How does an antibody hold a surface where charged and greasy side chains sit side by side? Covering a charge strips away its water, so the binder must supply a polar partner while still fitting the hydrophobic groups next door. That was the problem posed by a largely helical site on our target, a plant bHLH transcription factor ACT-like domain-containing protein from rosids.

The target sequence was: MKEEESVGASASCNSSVADVQVKISGSNVIVRVISHKIVGQVSKIITVFERLSFEVLHLNISSMEDTVLYQFVVKIGLECQLSLEELAVGVQQTFCDQKMLTSTG

We started from this antibody Fv: VH: QVQLQESGAELMKPGASVKLSCKTSGYTFTNYNMEWLKQRPGHGLEWVGEIIIVLNVPKYNEKFKGRATFTADTSSNMAYMQLSSLTTEDSAIYYCARDYNGGVPAMDYWGQGTSVTVSS VL: DIVMTQSPSSLSVSAGEKVTLSCKSSQSLLNKYTGNNYLAWYQQKPGQAPKLLIYGASTRYSGVPDRFTGSGSGTDFTLTISSVQAEDLAVYYCQNNNPRLSTFGAGTKLELK

The predicted pose of the binder on its target:
């Protein structure tokens, strides 16, 4: 991923479920996600990074009432061609509705 | 209802290229990833790779890298796999499968499979 | 690559019997950050595409009969069919579905007497 030194990007799907911001930090990328509390959401985000062959170096989770802030420090590959905006879209997609999830019926 | 409809059987010669298609319906195409799999008798299932549809990012099993190419057309909900430099070892049934883009991957819907036969 | 070893390669049982299918991986499939196992089970009946049975090692996919139970963690996994039915004639595959690279076992063929 090659972008300007500090570029914020925001993306969302279908509704404003989450605000995702991505910023270059040296050879790493900082991904900030602000959303309502959703059970299992961190696993979905980590899985996207793993699919892209990124390595999660650090994760901080802060919550206040029904809002959660995730902050990831992610090591990206040297040949990554994604823009910061595209990476934000990939993270935002994990908040979109998927019917494969287990029914709680 | 989720459906993945694959293209018809292919008869190919060694050295040729084949392009297989997977037409999807019944779900939001960009919310999931598309997996490609190969199945030969006696060799079971092999993962060829996947494409992250929303990002248009392919990822290939190293065994197929350089020969396989994944593409997708979000306007028609179509995924494609092209396989070049065919040999008889490429004779197999090829599946497309939808993969849940979440914390625990799994392939919940599969196409019916496309038979590719490579012979002299 | 993570090698997936399934055993037995085939077995023949009578309807109503309990069967246990083994799947072992050469490396742990447990994600240390989430506690999830990247292990799925599929059923493939003759002439059909595979169908998802179990994901996350132990979670039944929607519509799968409760006689199918997945268990195990790390490197050792089992699929148990508590009372085999005639329609369970199939090959059963386990899959390492690690998001970085996926591999399958060779399958276990279940035959009914």
């Amino acid at each position: 991923m090659k972008e300007e030194e500090s570029v914020g990007a925001s993306a969302s799907c279908n509704s404003s479920v989450a605000d995702v911001q991505v910023k270059i930090s040296g050879s790493n990328v900082i991904v900030r996600v602000i959303s309502h509390k959703i059970v299992g959401q961190v696993s979905k985000i980590i899985t996207v990074f793993e699919r892209l062959s990124f390595e999660v170096l650090h994760l901080n989770i802060s919550s206040m009432e029904d809002t959660v802030l995730y902050q990831f420090v992610v090591k990206i590959g040297l040949e990554c061609q994604l823009s910061l905006e595209e990476l934000a879209v990939g993270v935002q997609q994990t908040f979109c509705d998927q019917k494969m999830l287990t029914s709680t019926g | 209802q989720v459906q993945l409809q694959e293209s018809g059987a292919e008869l190919m010669k060694p050295g040729a290229s084949v392009k297989l298609s997977c037409k999807t319906s019944g779900y939001t195409f960009t919310n999931y990833n598309m997996e490609w799999l190969k199945q030969r008798p006696g060799h079971g299932l092999e993962w060829v790779g996947e494409i992250i549809i929303v990002l248009n990012v392919p990822k290939y099993n190293e065994k197929f890298k350089g020969r396989a190419t994944f593409t997708a057309d979000t306007s028609s909900n179509m995924a494609y796999m092209q396989l070049s430099s065919l040999t008889t070892e490429d004779s197999a049934i090829y599946y497309c499968a939808r993969d849940y883009n979440g914390g625990v991957p799994a392939m919940d819907y599969w196409g019916q499979g496309t038979s590719v036969t490579v012979s002299s | 690559d993570i090698v997936m070893t399934q055993s037995p390669s085939s077995l023949s049982v009578s309807a109503g019997e309990k069967v246990t299918l083994s799947c072992k991986s050469s490396q742990s499939l447990l994600n240390k950050y989430t506690g999830n196992n990247y292990l799925a089970w599929y059923q493939q009946k003759p002439g059909q595409a595979p169908k998802l049975l179990i994901y996350g090692a132990s979670t039944r996919y929607s519509g799968v009969p409760d006689r199918f139970t997945g268990s195990g963690s790390g490197t050792d996994f089992t699929l148990t069919i508590s009372s085999v039915q005639a329609e369970d004639l199939a090959v059963y595959y386990c899959q390492n579905n690690n998001p970085r690279l996926s591999t399958f076992g060779a399958g276990t063929k279940l035959e009914l007497k």

Every structure and every verdict on binding here was computed, not measured. Numbering runs sequentially along each chain, and binder residues are marked VH or VL.

In the starting model, target Arg51 formed salt bridges with VH Glu35, VH Glu50 and VH Asp99. Its neighbor, target Glu50, took hydrogen bonds from VL Asn31 and VL Tyr38, while VH Leu55 lay against target Leu52 and Gly90. A script chose the mutations, always building on the best design so far.

## Round 1: VH 31, 32 and 100

Our calculations indicated that VH Asn31Asp + Tyr32Phe + Tyr100Asp strongly disfavored complex formation. VH Asn31 and Tyr32 had hydrogen-bonded to target residues between Gln93 and Lys99, whereas their replacements merely rested on target Gln98. VH Asp100 kept a backbone bond to target Arg51 but lost the ring's packing against target Gln98, Met100 and Leu101. Any of these losses could have contributed.

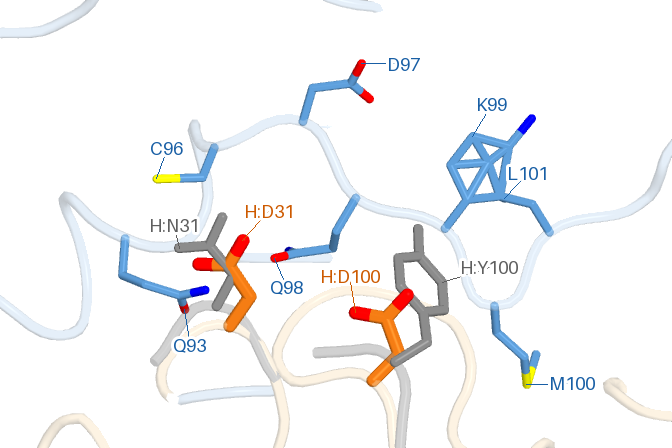
VH Tyr100Asp and Asn31Asp near target Gln93 and Cys96 to Leu101, with old side chains gray, new ones orange and target residues blue. Throughout, dashed lines are the polar contacts of just the one model drawn; the text goes by what most predictions agree on, which may be fewer bonds.

## Round 2: VH 31 and 55

In the VH Asn31Val + Leu55Glu variant, the predicted hold on the target was far weaker, and no reliable pose emerged. VH Asn31 had bonded to the target Asp97 backbone, which a valine side chain cannot do. Glutamate put a charge where leucine had covered target Leu52 and Gly90, plausibly a poor exchange.

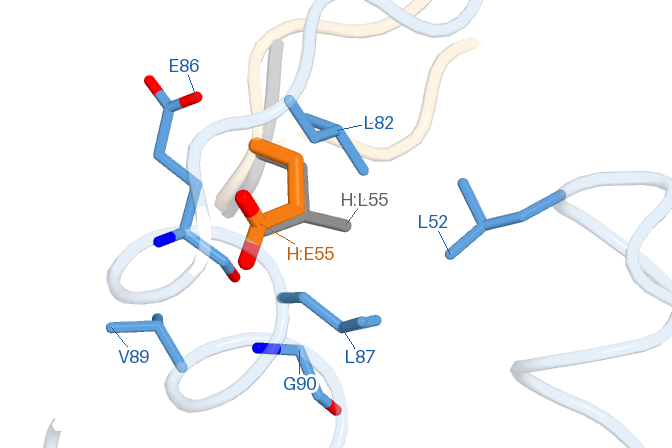
VH Leu55Glu, laid onto the earlier pose, near target Leu52, Glu86 and Gly90.

## Round 3: VL 33 and 36

VL Tyr33Gly + Asn36Pro seemed to hurt predicted binding badly. The tyrosine had leaned on target Ile46 and the asparagine had grazed target Ser43, but the variant could not be placed with confidence. Besides removing a ring, flexible glycine and rigid proline may have reshaped CDR-L1.

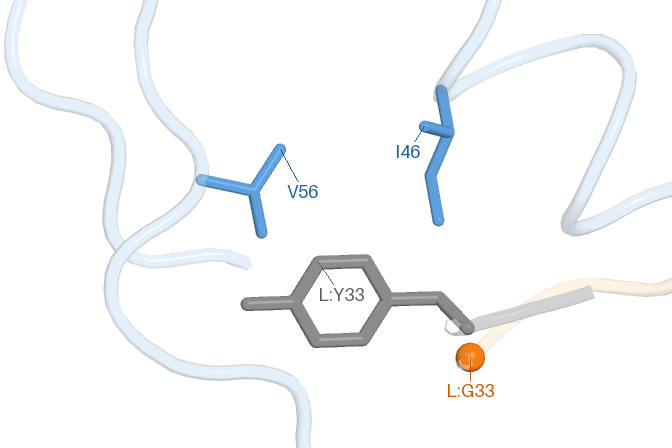
VL Tyr33Gly beside target Ile46 and Val56.

## Round 4: VH 52, 100 and 101

The VH Ile52Leu + Tyr100His + Asn101Gly form was predicted to grip more tightly, and became the best design so far. In CDR-H2, leucine met target Arg51 and Leu52 as isoleucine had. In CDR-H3, histidine kept none of the tyrosine's steady contacts, and glycine gave up bonds to target Gln93 and Gln98, only brushing target Lys44. These contacts did not explain the gain.

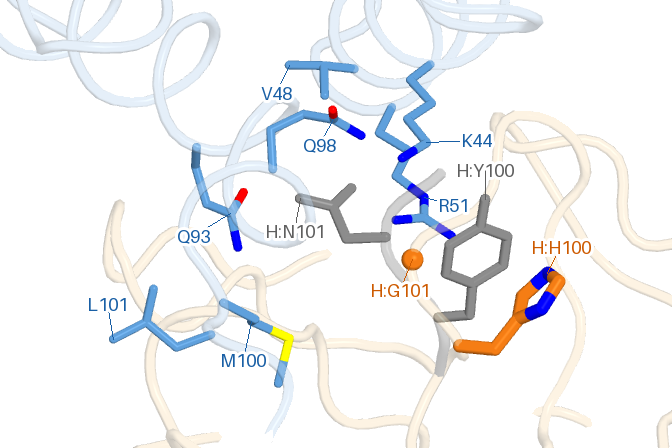
VH Tyr100His and Asn101Gly with target Lys44, Arg51, Gln93 and Gln98.

## Round 5: VL 34 and 38

The VL Thr34Ser + Tyr38Ile substitutions sharply reduced predicted affinity. Serine sat against target Ser43 just as threonine had, but isoleucine could not replace the tyrosine's hydrogen bond to target Glu50. Depriving that carboxylate of a donor was the likelier cause, although CDR-L3 also lost some packing.

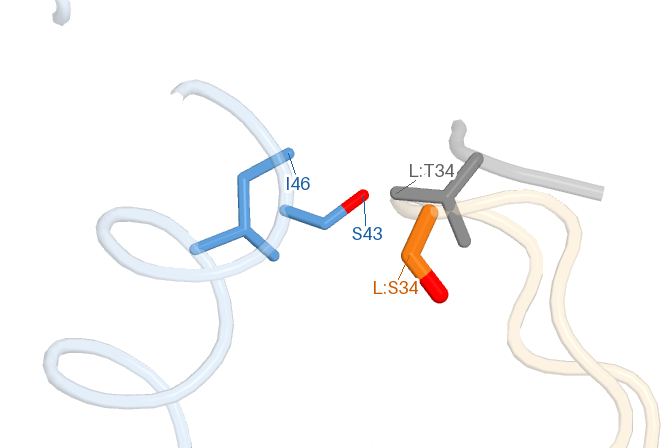
VL Thr34Ser beside target Ser43 and Ile46.

## Round 6: VH 50 and VL 33

Our calculations indicated that VH Glu50Asp + VL Tyr33Asn was roughly neutral toward complex formation, and it was not kept. The shorter acid still bridged to target Arg51, though VH Asp99 no longer did. VL Asn33 stayed on target Ile46 and traded a bond to the target Val56 backbone for one to target Glu50. Gains and losses may have cancelled.

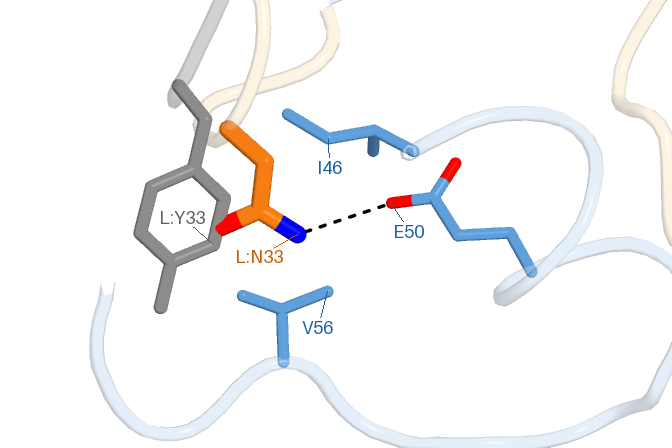
VL Tyr33Asn with target Ile46, Glu50 and Val56.

## Round 7: VH 33 and 99

With VH Asn33Thr + Asp99Tyr, the modelled hold was much weaker. Threonine pressed against target Arg51, which asparagine had scarcely reached. Tyrosine replaced a salt bridge to that arginine with packing against it and target Thr47, while VH Gly103 and Pro105 lost their contacts with Thr47. Exchanging a charge for bulk may have unsettled CDR-H3.

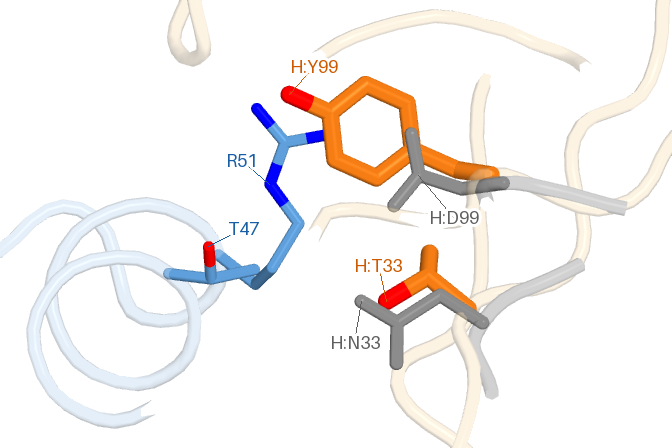
VH Asp99Tyr and Asn33Thr near target Thr47 and Arg51, with the old binder laid onto the new pose.

## Round 8: VH 33 and VL 31

VH Asn33Asp + VL Asn31Gln seemed not to matter for predicted binding, and was set aside. Glutamine preserved the hydrogen bond to target Glu50, and aspartate added a salt bridge to target Arg51. Perhaps an arginine already surrounded by acids had little to gain from another.

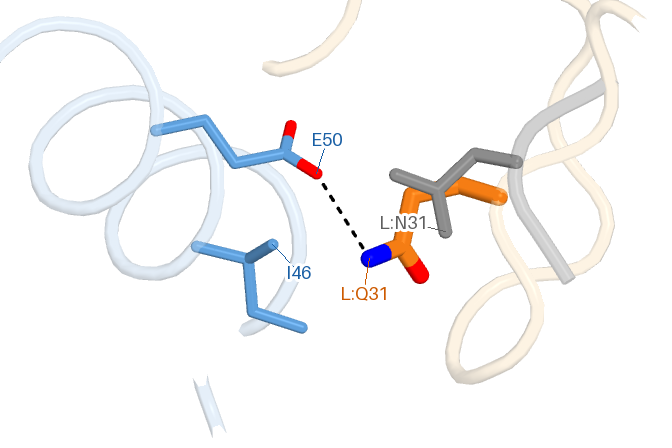
VL Asn31Gln beside target Ile46 and Glu50.

## Round 9: VH 59 and VL 31

The VH Lys59Asn + VL Asn31Gln form gripped more tightly in the calculations, and both mutations were carried forward. VH Asn59 kept lysine's bond to the target Arg51 backbone without lying against that residue, and VL Gln31 still bonded to target Glu50. VL Arg100 moved its hydrogen bond from the backbone of target Phe54 to that of Arg51. Removing a positive charge near the target's arginine may have helped, though neither mutation was tested alone.

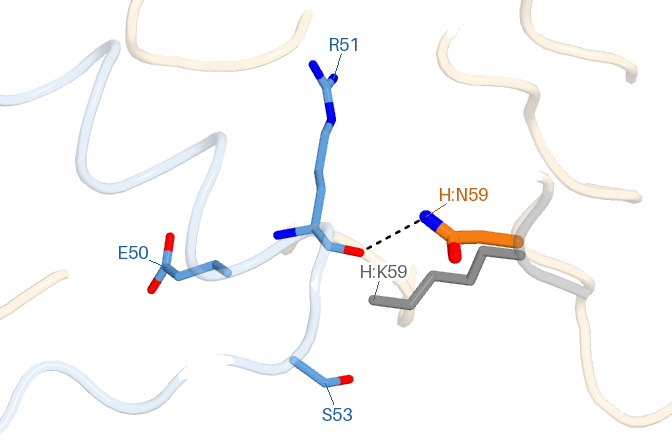
VH Lys59Asn with target Glu50, Arg51 and Ser53.

## Round 10: VH 33, VL 31 and 36

The VH Asn33Ile + VL Gln31Glu + VL Asn36Pro substitutions reduced computed affinity. Isoleucine gained packing against target Arg51, but VL Glu31 replaced a hydrogen bond to target Glu50 with a nearby like charge. Proline also lost the asparagine's bond to target Ser43. Repulsion between the acids offered a plausible explanation.

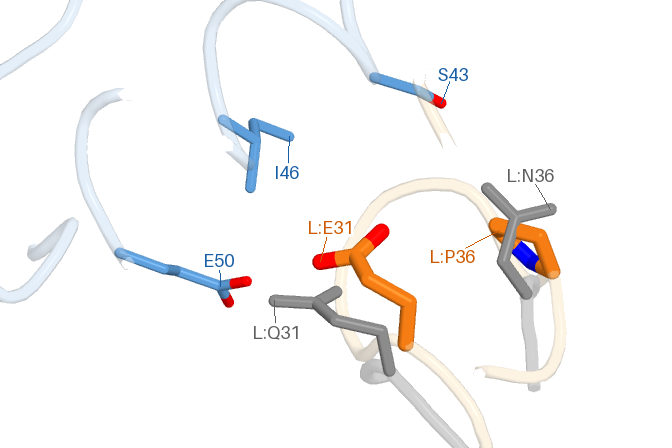
VL Gln31Glu and Asn36Pro near target Ser43, Ile46 and Glu50.

## Round 11: VH 50, VL 33 and 36

By our calculations, VH Glu50Gly + VL Tyr33Pro + VL Asn36Ser strongly disfavored complex formation. Glycine erased a salt bridge to target Arg51. Proline still touched target Ile46, but serine lost the bond to target Ser43, and VL Gln31 let go of target Glu50. Both central target charges thus lost a partner, which probably contributed.

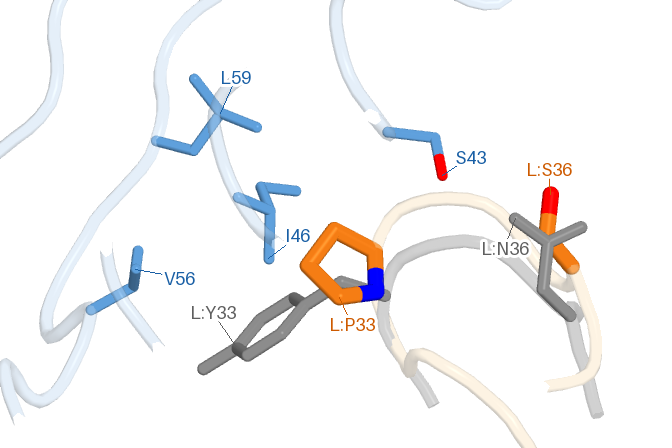
VL Tyr33Pro and Asn36Ser with target Ser43, Ile46, Val56 and Leu59.

## Round 12: VH 59 and VL 98

In the VH Asn59Lys + VL Asn98Asp variant, the predicted hold was weaker. The restored lysine added bonds to target Ser53 and the target Glu50 backbone, but the pose shifted and VL Arg100 lost contact with target Arg51. VL position 98 made no lasting contact in either form. This fitted a preference for asparagine at VH 59, although the new aspartate could have acted indirectly.

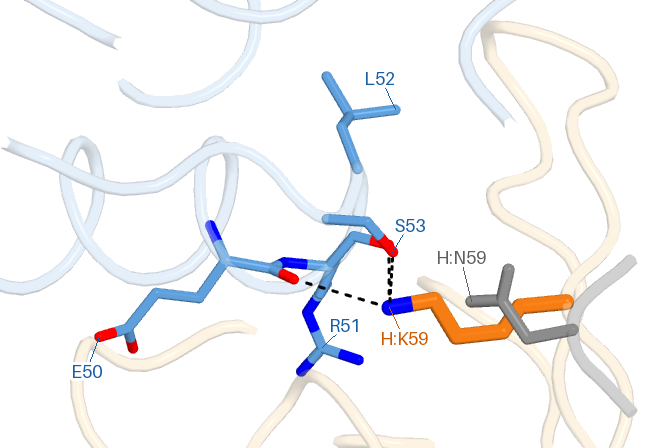
VH Asn59Lys beside target Glu50 to Ser53.

## Round 13: VH 52 and 59, VL 100

VH Leu52Thr + VH Asn59Tyr + VL Arg100Glu appeared to hurt predicted binding severely. All three original residues had contacted target Arg51, and the variant gave no trustworthy pose for comparison. Reversing a charge near target Glu50 was one possible cause.

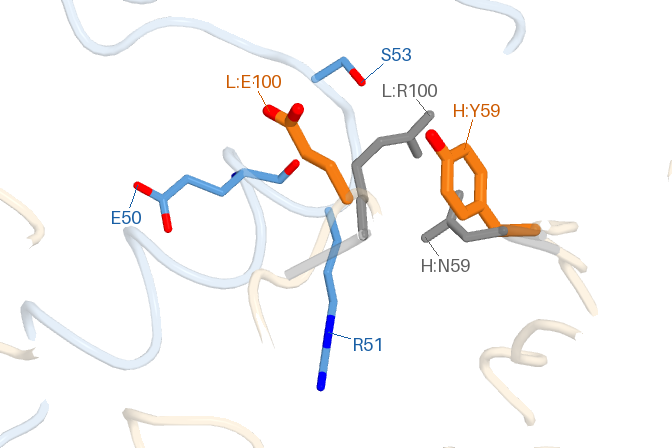
VL Arg100Glu and VH Asn59Tyr with target Glu50, Arg51 and Ser53.

## Round 14: VH 32 and VL 100

The VH Tyr32Asn + VL Arg100Asp form was predicted to grip less tightly. VH position 32 was at the fringe of the interface before and after. VL Arg100, however, had bonded to the target Arg51 backbone and lain along Arg51 and Ser53, whereas aspartate only skimmed target Glu50. VH Asn59 lost its bond too. A short acid probably lacked both the reach and the donors needed here.

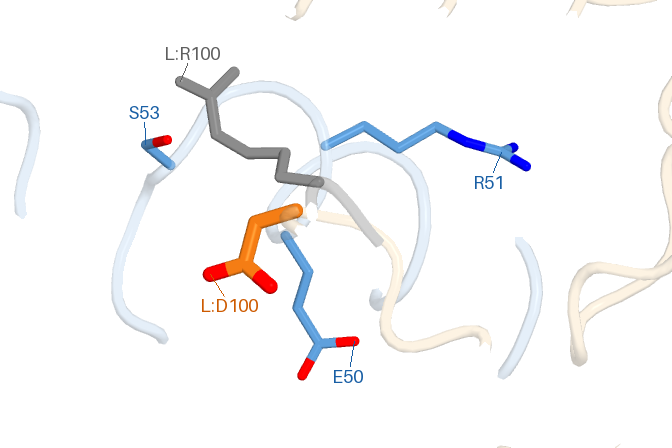
VL Arg100Asp near target Glu50, Arg51 and Ser53.

## Round 15: VH 31 and 55

The VH Asn31Phe + Leu55Trp substitutions greatly reduced predicted affinity. Tryptophan reached further than leucine, adding target Val48 and Leu82. Phenylalanine stayed against target Cys96, but the backbone at VH positions 30 and 31 lost its bonds to target Gln93. The larger rings may have disturbed the fit more than their packing repaid.

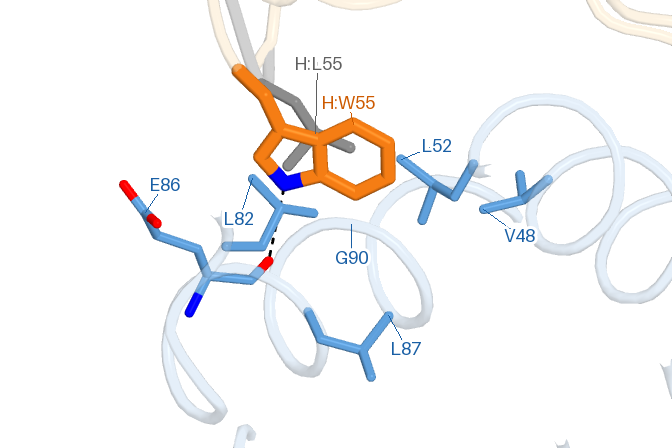
VH Leu55Trp among target Val48, Leu52, Leu82, Glu86 and Gly90.

## Round 16: VH 99 and VL 100

Our calculations indicated that VH Asp99Glu + VL Arg100Val heavily disfavored the complex. Glutamate kept the salt bridge to target Arg51, although VH Pro105 came away from target Thr47. Valine still touched target Arg51 but lost the bond to its backbone and the contact with target Ser53. Either the longer acid or the missing arginine could have been responsible.

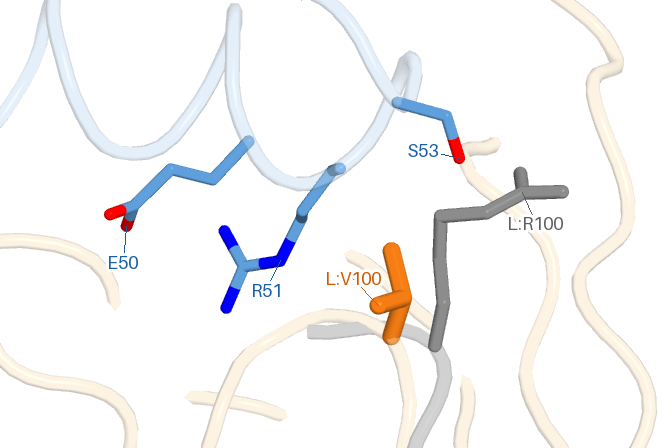
VL Arg100Val beside target Glu50, Arg51 and Ser53.

## Round 17: VH 33 and VL 97

In the VH Asn33Thr + VL Asn97Ser variant, the predicted hold was stronger, and both mutations were kept. Threonine turned a glancing contact with target Arg51 into packing and a hydrogen bond, while VL position 97 had no steady target contact before or after. Unlike in round 7, VH Asp99 remained, so threonine may have supplemented an intact set of salt bridges. An indirect contribution from the serine remained possible.

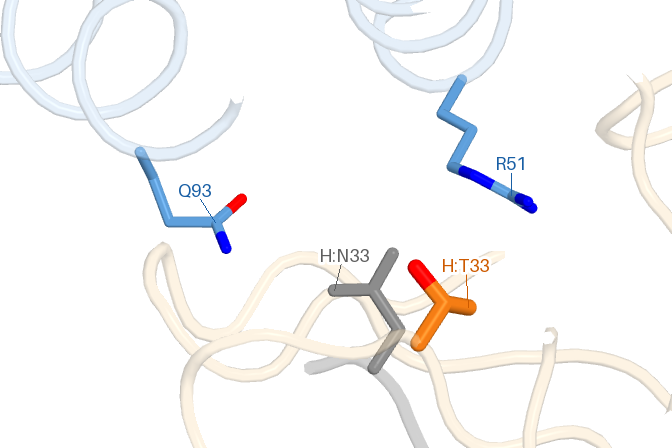
VH Asn33Thr with target Arg51 and Gln93.

## What the predictions favored

Round 17 gave the best design overall, predicted to bind far better than the start and modelled with a confident interface. It carried VH Asn33Thr + Ile52Leu + Lys59Asn + Tyr100His + Asn101Gly and VL Asn31Gln + Asn97Ser.

Its sequence was: VH: QVQLQESGAELMKPGASVKLSCKTSGYTFTNYTMEWLKQRPGHGLEWVGEILIVLNVPNYNEKFKGRATFTADTSSNMAYMQLSSLTTEDSAIYYCARDHGGGVPAMDYWGQGTSVTVSS VL: DIVMTQSPSSLSVSAGEKVTLSCKSSQSLLQKYTGNNYLAWYQQKPGQAPKLLIYGASTRYSGVPDRFTGSGSGTDFTLTISSVQAEDLAVYYCQNSNPRLSTFGAGTKLELK

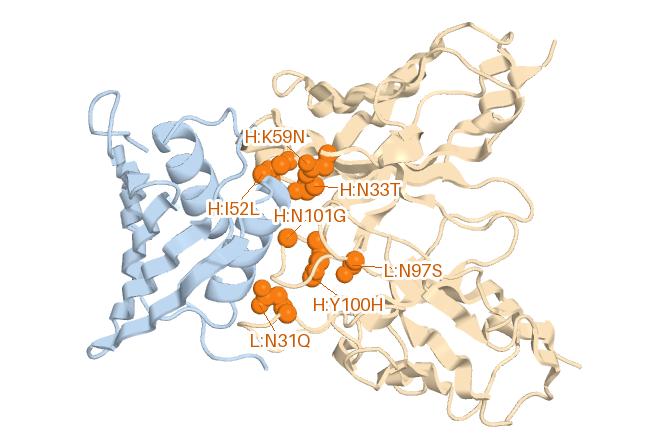
The final complex, with the target pale blue, the binder pale orange and side chains that differ from the start as orange spheres.

So what did this target want? Mutations always came in groups, so preferences at single positions were inferences. Above all, the predictions favored suitable partners for its two adjacent charges. Target Arg51 was best served by acids at VH 35, 50 and 99, threonine at VH 33 and neutral asparagine at VH 59. Target Glu50 suited uncharged donors, VL Gln31 and Tyr38, with the long VL Arg100 reaching the nearby backbone and target Ser53.

Around that center, the favored designs kept a medium-sized hydrophobe, VH Leu55, against target Leu52, along with VH Asn31 near target Gln93 and VL Asn36 near target Ser43. Predicted binding fell in variants that removed an acid from target Arg51, placed an acid beside target Glu50, replaced VL Arg100, put proline into CDR-L1 or brought large rings to VH 31 and 55.